Interviewer: The target is a toxin from Rickettsia, with this sequence: MTKYRYNHEKNVKLLNERGIGFEEIIQSIADGNLLDIKLHHNQEKYKGQKILYVQMIAQVYAVLYIKGDKDVIFLNTLFPSRKAKKEFLKNKK

The starting nanobody, numbered sequentially along its chain, is: QLQLVESGGGLVQPGGSLRLSCEASGFTFSTASLGWYRQAPGKQRELVAFIYGDGLTNYADSVKGRFTISRDNAKNTVYLQMNSLRPEDTAIYYCAKKDAGVPASDVSNIRYWGKGTPVTVSS

Predicted complex (target, then binder):
Amino acid sequence: MTKYRYNHEKNVKLLNERGIGFEEIIQSIADGNLLDIKLHHNQEKYKGQKILYVQMIAQVYAVLYIKGDKDVIFLNTLFPSRKAKKEFLKNKK
Amino acid sequence: QLQLVESGGGLVQPGGSLRLSCEASGFTFSTASLGWYRQAPGKQRELVAFIYGDGLTNYADSVKGRFTISRDNAKNTVYLQMNSLRPEDTAIYYCAKKDAGVPASDVSNIRYWGKGTPVTVSS
């Protein structure tokens, strides 16, 4: 069973700046709204980092994470992705 | 040609256990996202458990703590270990593969299904 970890001060900062934090992302994933997972394109600088693309109502969030031991994943940050929104939601009617 | 073949269903008493298997072929398995769905008679097909290409897992609330999804990339197989089975778990269980950009919960947009394996939990 996947276990989520994150820095709690970062979570508060995200809530204040973006109106959304890691707990809302975790709930959306639990509801089955994880669209795709991709490796970070720059593995030389961000080795092991991956991106969760999570649907939140009319937005798609890119959530950077790394895998920890066993079933643990560590969420680093999140931001809305206009590119991912266009890619994944363009066929919605 | 993409194929998903389920096995392991059967008749079991309440409190019993079953292990379902889904053998996959015709696509790159190690990065694919797959899961188990179920449909009881007269009900809509629903998500039970899902596993993504990196091993991240999701479960329906009704099965958390009782069911475990896993994958074996060497065998191109997804498993569902079902413990503490209840009569309400009776259904046809389907293996499915989702496309990128389709939520696992969006059953109507899932394109790739196995034929299903029946599970009956009855005293």

Designer: Every structure and change in binding described here is computed rather than measured.

Interviewer: What happens with G55R and D106R in the binder?

Designer: Gly55 in CDR2 grazes target Thr2, and Asp106 in CDR3 forms a salt bridge with target Lys92. The variant ranks far worse than the starting design, our template. No reliable complex emerges. Placing a positive charge near that lysine may hurt, but so may replacing the flexible glycine.

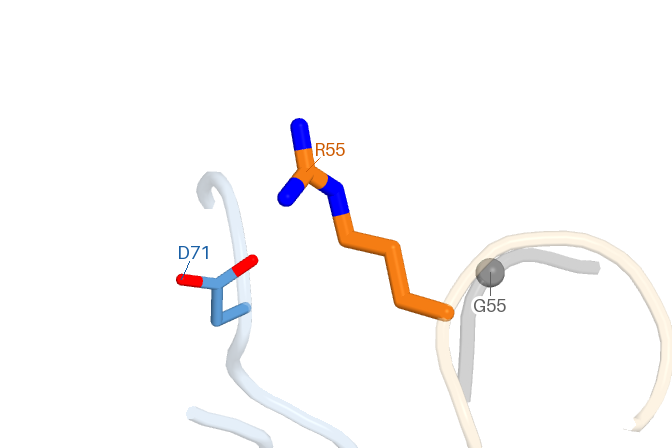
G55R is shown near target Asp71, with the old residue gray, the new one orange and the target blue. In every panel, a dashed line is a polar contact in that particular model; only those that persist from model to model count as bonds in the text.

Interviewer: And L56F with N58I?

Designer: Leu56 rests against target Thr2 and Leu34, while Asn58 touches target Ile29 and hydrogen-bonds to its backbone. Computed binding goes down. Phe56 additionally reaches target Tyr4, Ile29, Ile37 and Ile73, but Ile58 touches Ile29 without the hydrogen bond, and binder Thr57 loses its backbone bond to Thr2. The extra packing may come at the price of displacing CDR2.

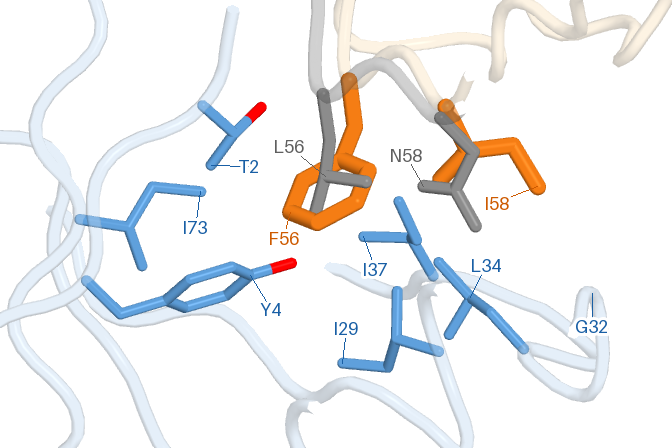
L56F and N58I are shown among target Thr2, Tyr4, Ile29, Leu34, Ile37 and Ile73.

Interviewer: How about N58Y with S105H?

Designer: Asn58 bonds to the backbone of target Ile29, and Ser105 in CDR3 lies against target Gly32. The calculation strongly disfavors this pair and cannot place the binder with confidence. Either ring might be too bulky so close to the target backbone.

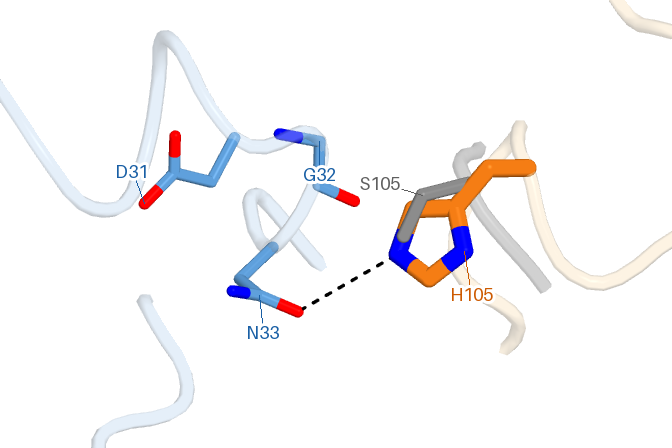
S105H is shown beside target Asp31, Gly32 and Asn33.

Interviewer: What does G101I do?

Designer: Gly101 in CDR3 makes a backbone-to-backbone hydrogen bond with target Leu35. Predicted affinity falls sharply. Isoleucine touches target Leu35, Glu87, Phe88 and Asn91, but the bond is gone. Glycine probably allows a close approach of the backbones that added side-chain contact cannot replace.

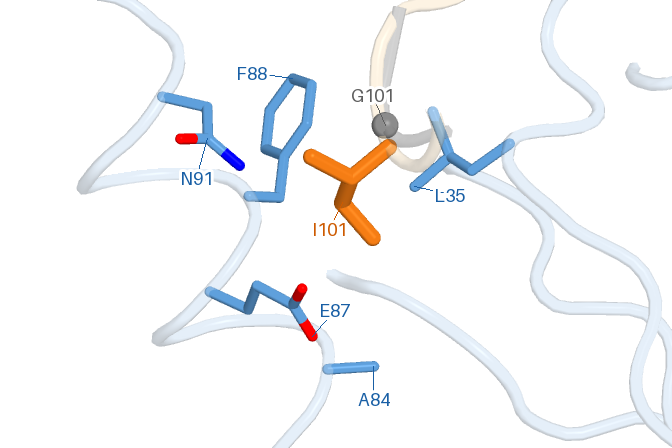
G101I is shown with target Leu35, Glu87, Phe88 and Asn91.

Interviewer: What about D54G in CDR2?

Designer: Asp54 hydrogen-bonds to target Tyr65 and, through its backbone, to target Lys67. The substitution is predicted to impair binding severely. There is no dependable structure, but glycine lacks the carboxylate that accepts the tyrosine's bond, and it may loosen the loop too.

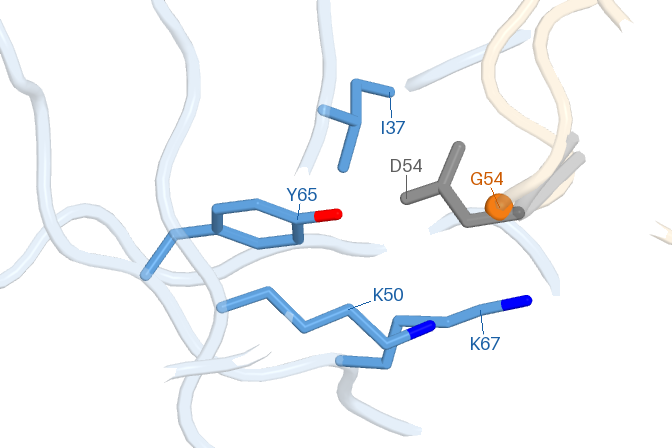
D54G is overlaid on the template's pose, near target Ile37, Lys50, Tyr65 and Lys67.

Interviewer: How do L56Y and T57N fare together?

Designer: Leu56 contacts target Thr2 and Leu34, and the backbone of binder Thr57 bonds to that same Thr2. The variant ranks much worse, with no convincing pose. Tyrosine may fit poorly in a largely hydrophobic patch, or asparagine may unsettle the neighboring backbone; their effects cannot be separated.

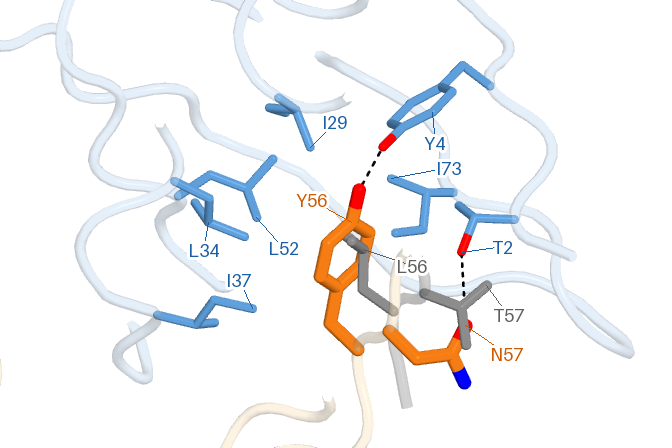
L56Y and T57N are shown with target Thr2, Tyr4, Leu34, Ile37 and Ile73.

Interviewer: And N58R on its own?

Designer: It replaces the asparagine bonded to the backbone of target Ile29. Computed binding drops steeply, and the binder's placement becomes uncertain. A long, charged side chain probably cannot be accommodated where the compact amide sits.

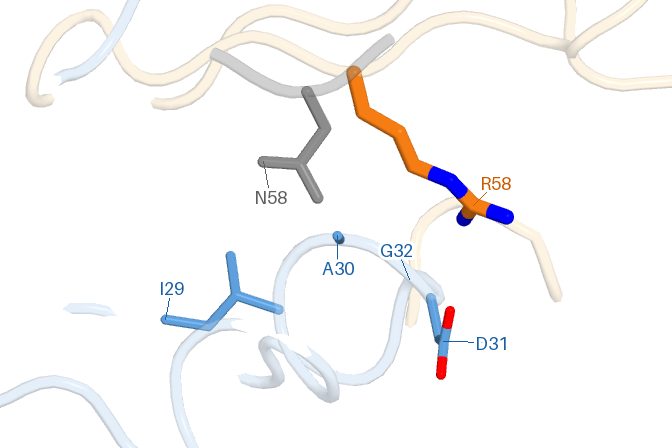
N58R is shown beside target Ile29, Ala30, Asp31 and Gly32.

Interviewer: What comes of D54Y?

Designer: Asp54 has its bonds to target Tyr65 and Lys67. Tyrosine is heavily disfavored by the calculation, which yields no trustworthy contacts. Since both removing and enlarging the side chain rank poorly, the small acidic group itself seems to matter beside the target's lysines.

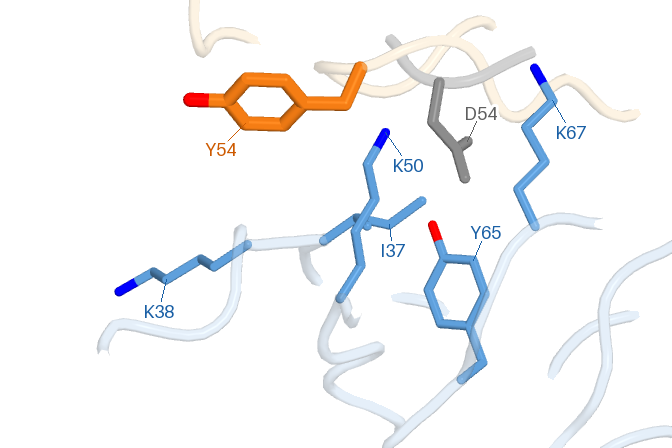
D54Y is shown with target Ile37, Lys38, Lys50, Tyr65 and Lys67.

Interviewer: What about L56I?

Designer: Leu56 sits against target Thr2 and Leu34. This substitution is predicted to improve binding, and the variant becomes the template. Ile56 meets target Ile73, although binder Tyr52 loses contact with target Ile37 and binder Asn58 loses its bond to target Ile29. Branching nearer the backbone may suit this hydrophobic patch without adding bulk, but the contacts alone do not explain the gain.

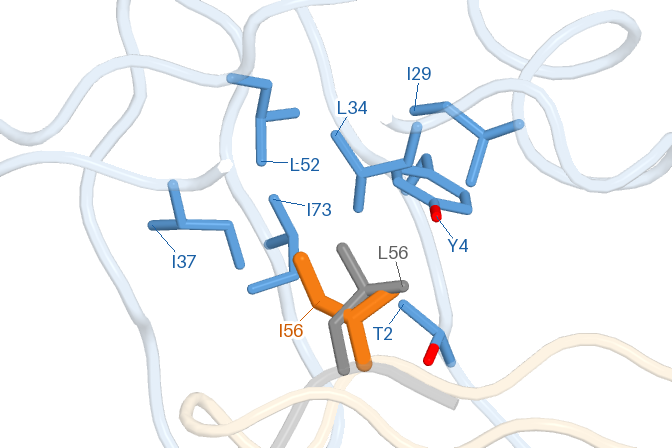
L56I is shown among target Thr2, Leu34, Ile37, Leu52 and Ile73.

Interviewer: What does T57I do on this template?

Designer: Thr57 now hydrogen-bonds to target Thr2 through both backbone and side chain. Predicted affinity falls. Isoleucine keeps only the backbone bond, and although binder Asn58 regains its bond to target Ile29, that apparently does not make up for the missing hydroxyl.

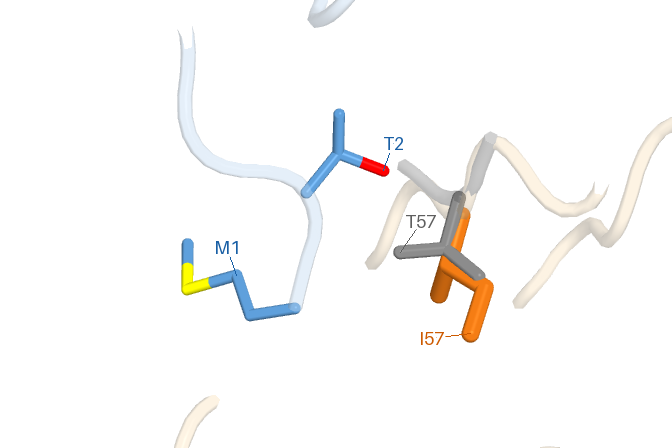
T57I is shown beside target Met1 and Thr2.

Interviewer: And D54R with S105R?

Designer: Here Asp54 forms a salt bridge with target Lys50 and a hydrogen bond with target Tyr65, while Ser105 bonds to target Gly32 and Asn33. The pair ranks far worse and gives no credible complex. Charge reversal beside Lys50 is a plausible cause, in keeping with the other Asp54 variants, though Arg105 may contribute.

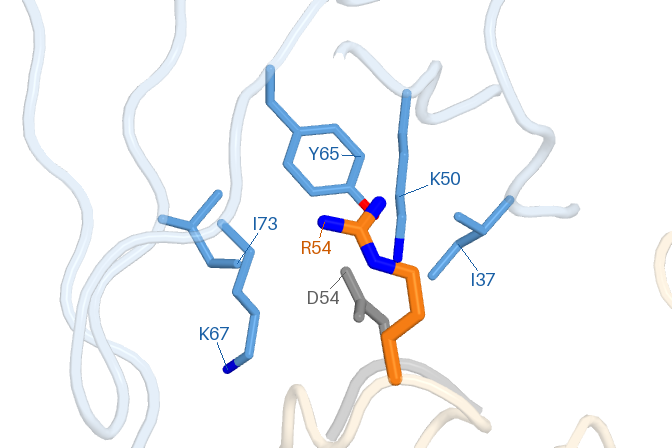
D54R is overlaid on the template's pose, near target Lys50, Tyr65 and Lys67.

Interviewer: How about P103S with A104L?

Designer: In CDR3, Pro103 leans on target Leu35, and Ala104 shares a backbone hydrogen bond with target Gly32. Computed binding goes up, so both substitutions join L56I in the template. Ser103 bonds to target Asn33 and the Gly32 backbone, while Leu104 keeps its backbone bond and also nestles against Gly32. Elsewhere, binder Tyr52 and Asn58 recover their lost contacts, while binder Tyr59 loses its packing with target Met1, and binder Ser105 its bond to Asn33. The loop may fit this stretch more closely, but neither substitution can take the credit alone.

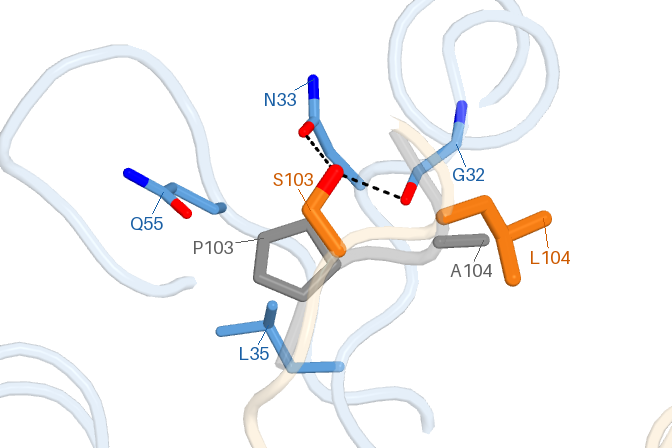
P103S and A104L are shown with target Gly32, Asn33, Leu35 and Gln55.

Interviewer: What happens with Y59R and L104Y?

Designer: Tyr59 in CDR2 only brushes target Met1, and Leu104 lies against target Gly32, bonded backbone to backbone. Predicted affinity drops a long way. Arg59 stays marginal, while Tyr104 keeps the Gly32 contacts. Binder Tyr104 and Ser105 gain bonds to the backbones of target Ala30 and Asp31, respectively, and binder Ser103 loses its bond to target Asn33. That loss may matter, but the contacts do not account for so large a fall.

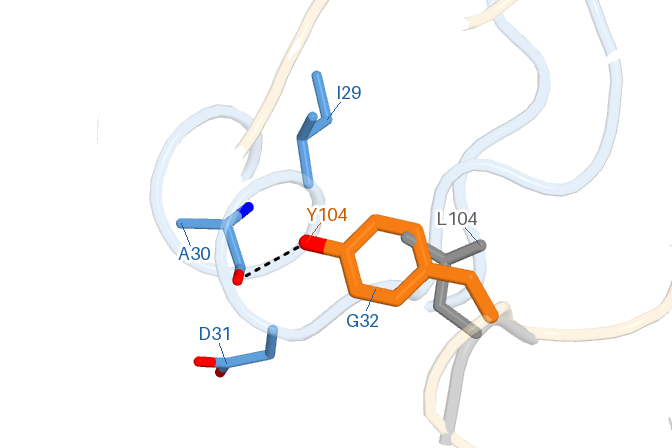
L104Y is shown beside target Ile29, Ala30, Asp31 and Gly32.

Interviewer: How does G101I fare on the current template?

Designer: The Gly101 backbone now bonds to target Lys92 as well as Leu35. The substitution is again strongly disfavored by the calculation, this time without a reliable pose. The loop seems to need glycine's small size or flexibility in either setting.

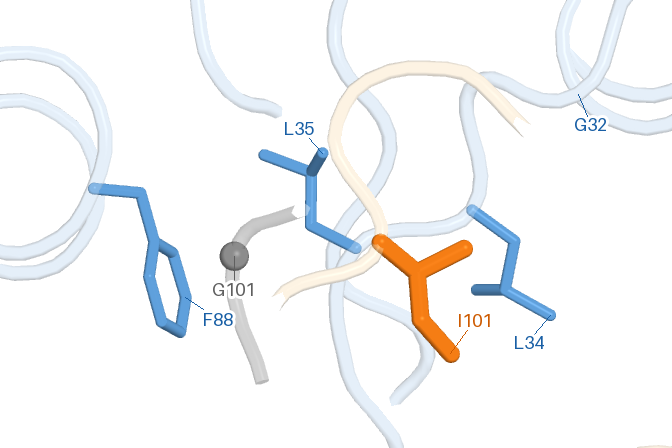
G101I is overlaid on the template's pose, near target Gly32, Leu34, Leu35 and Phe88.

Interviewer: And N58L?

Designer: Asn58 hydrogen-bonds to the backbones of target Ile29 and Ala30. Computed binding is essentially unchanged, and the template keeps asparagine. Leucine only skims those residues and target Gly32. Binder Tyr59 and Lys98 gain packing against target Met1 and Leu35, respectively, while binder Ala100 loses contact with target Asp36. The asparagine's bonds appear replaceable, so size or charge may better explain the arginine result.

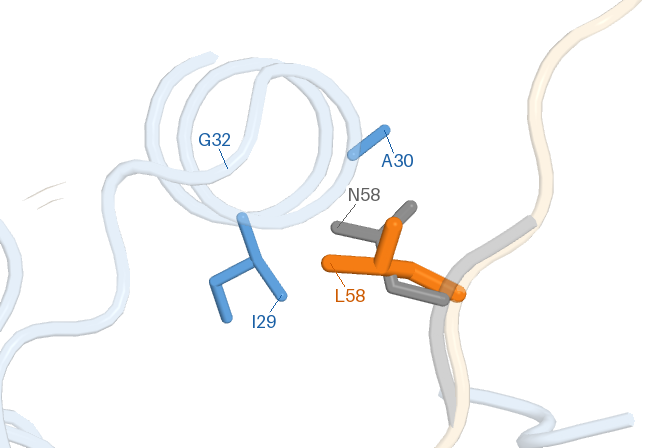
N58L is shown with target Ile29, Ala30 and Gly32.

Interviewer: What about T57I in this setting?

Designer: Thr57 is hydrogen-bonded to both the backbone and side chain of target Thr2. The variant ranks worse. Ile57 hardly reaches Thr2, and binder Ser103 loses its bond to the backbone of target Gly32. As before, the hydroxyl probably helps secure this edge of the interface.

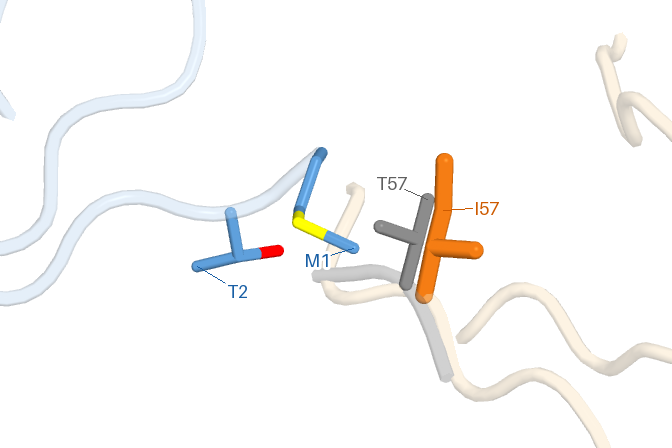
T57I is shown next to target Met1 and Thr2.

Interviewer: Which design ranks best overall?

Designer: The one carrying L56I, P103S and A104L. It ranks far better than the start, with a confidently predicted interface. Its sequence is: QLQLVESGGGLVQPGGSLRLSCEASGFTFSTASLGWYRQAPGKQRELVAFIYGDGITNYADSVKGRFTISRDNAKNTVYLQMNSLRPEDTAIYYCAKKDAGVSLSDVSNIRYWGKGTPVTVSS

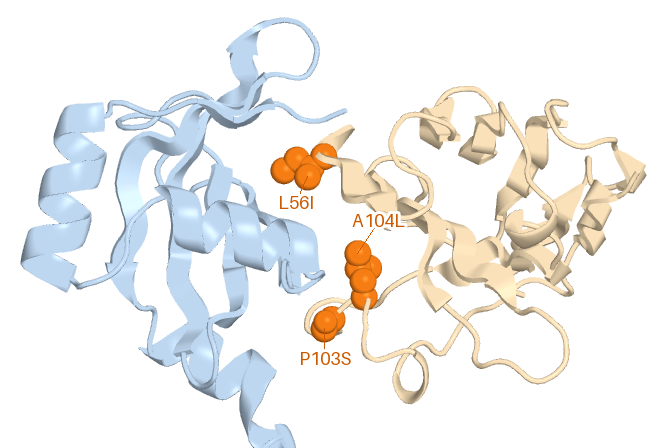
The final complex is shown with the target pale blue, the binder pale orange and the side chains from L56I, P103S and A104L as orange spheres.

Interviewer: So what does this target want from a binder?

Designer: In CDR2, the predictions favor a small acid at 54, facing target Tyr65 and nearby lysines, and isoleucine at 56, against target Thr2, Leu34 and Ile73. They favor threonine at 57 for hydrogen bonding to Thr2, while 58 accepts asparagine or leucine.

In CDR3, they favor following the target backbone from Gly32 to Leu35, with glycine at 101 and the pairing of a small polar serine at 103 with leucine at 104. Binder Tyr52 and Lys98 also bond to this stretch in the model, though no variant tests them.

The predictions argue against removing the acid at 54, the hydroxyl at 57 or the glycine at 101, and against arginine at 58. Every variant introducing an aromatic ring or an arginine ranks lower, although many carry another substitution too. Overall, they favor modestly sized side chains that preserve the close backbone fit over bulky ones that merely touch more of the target.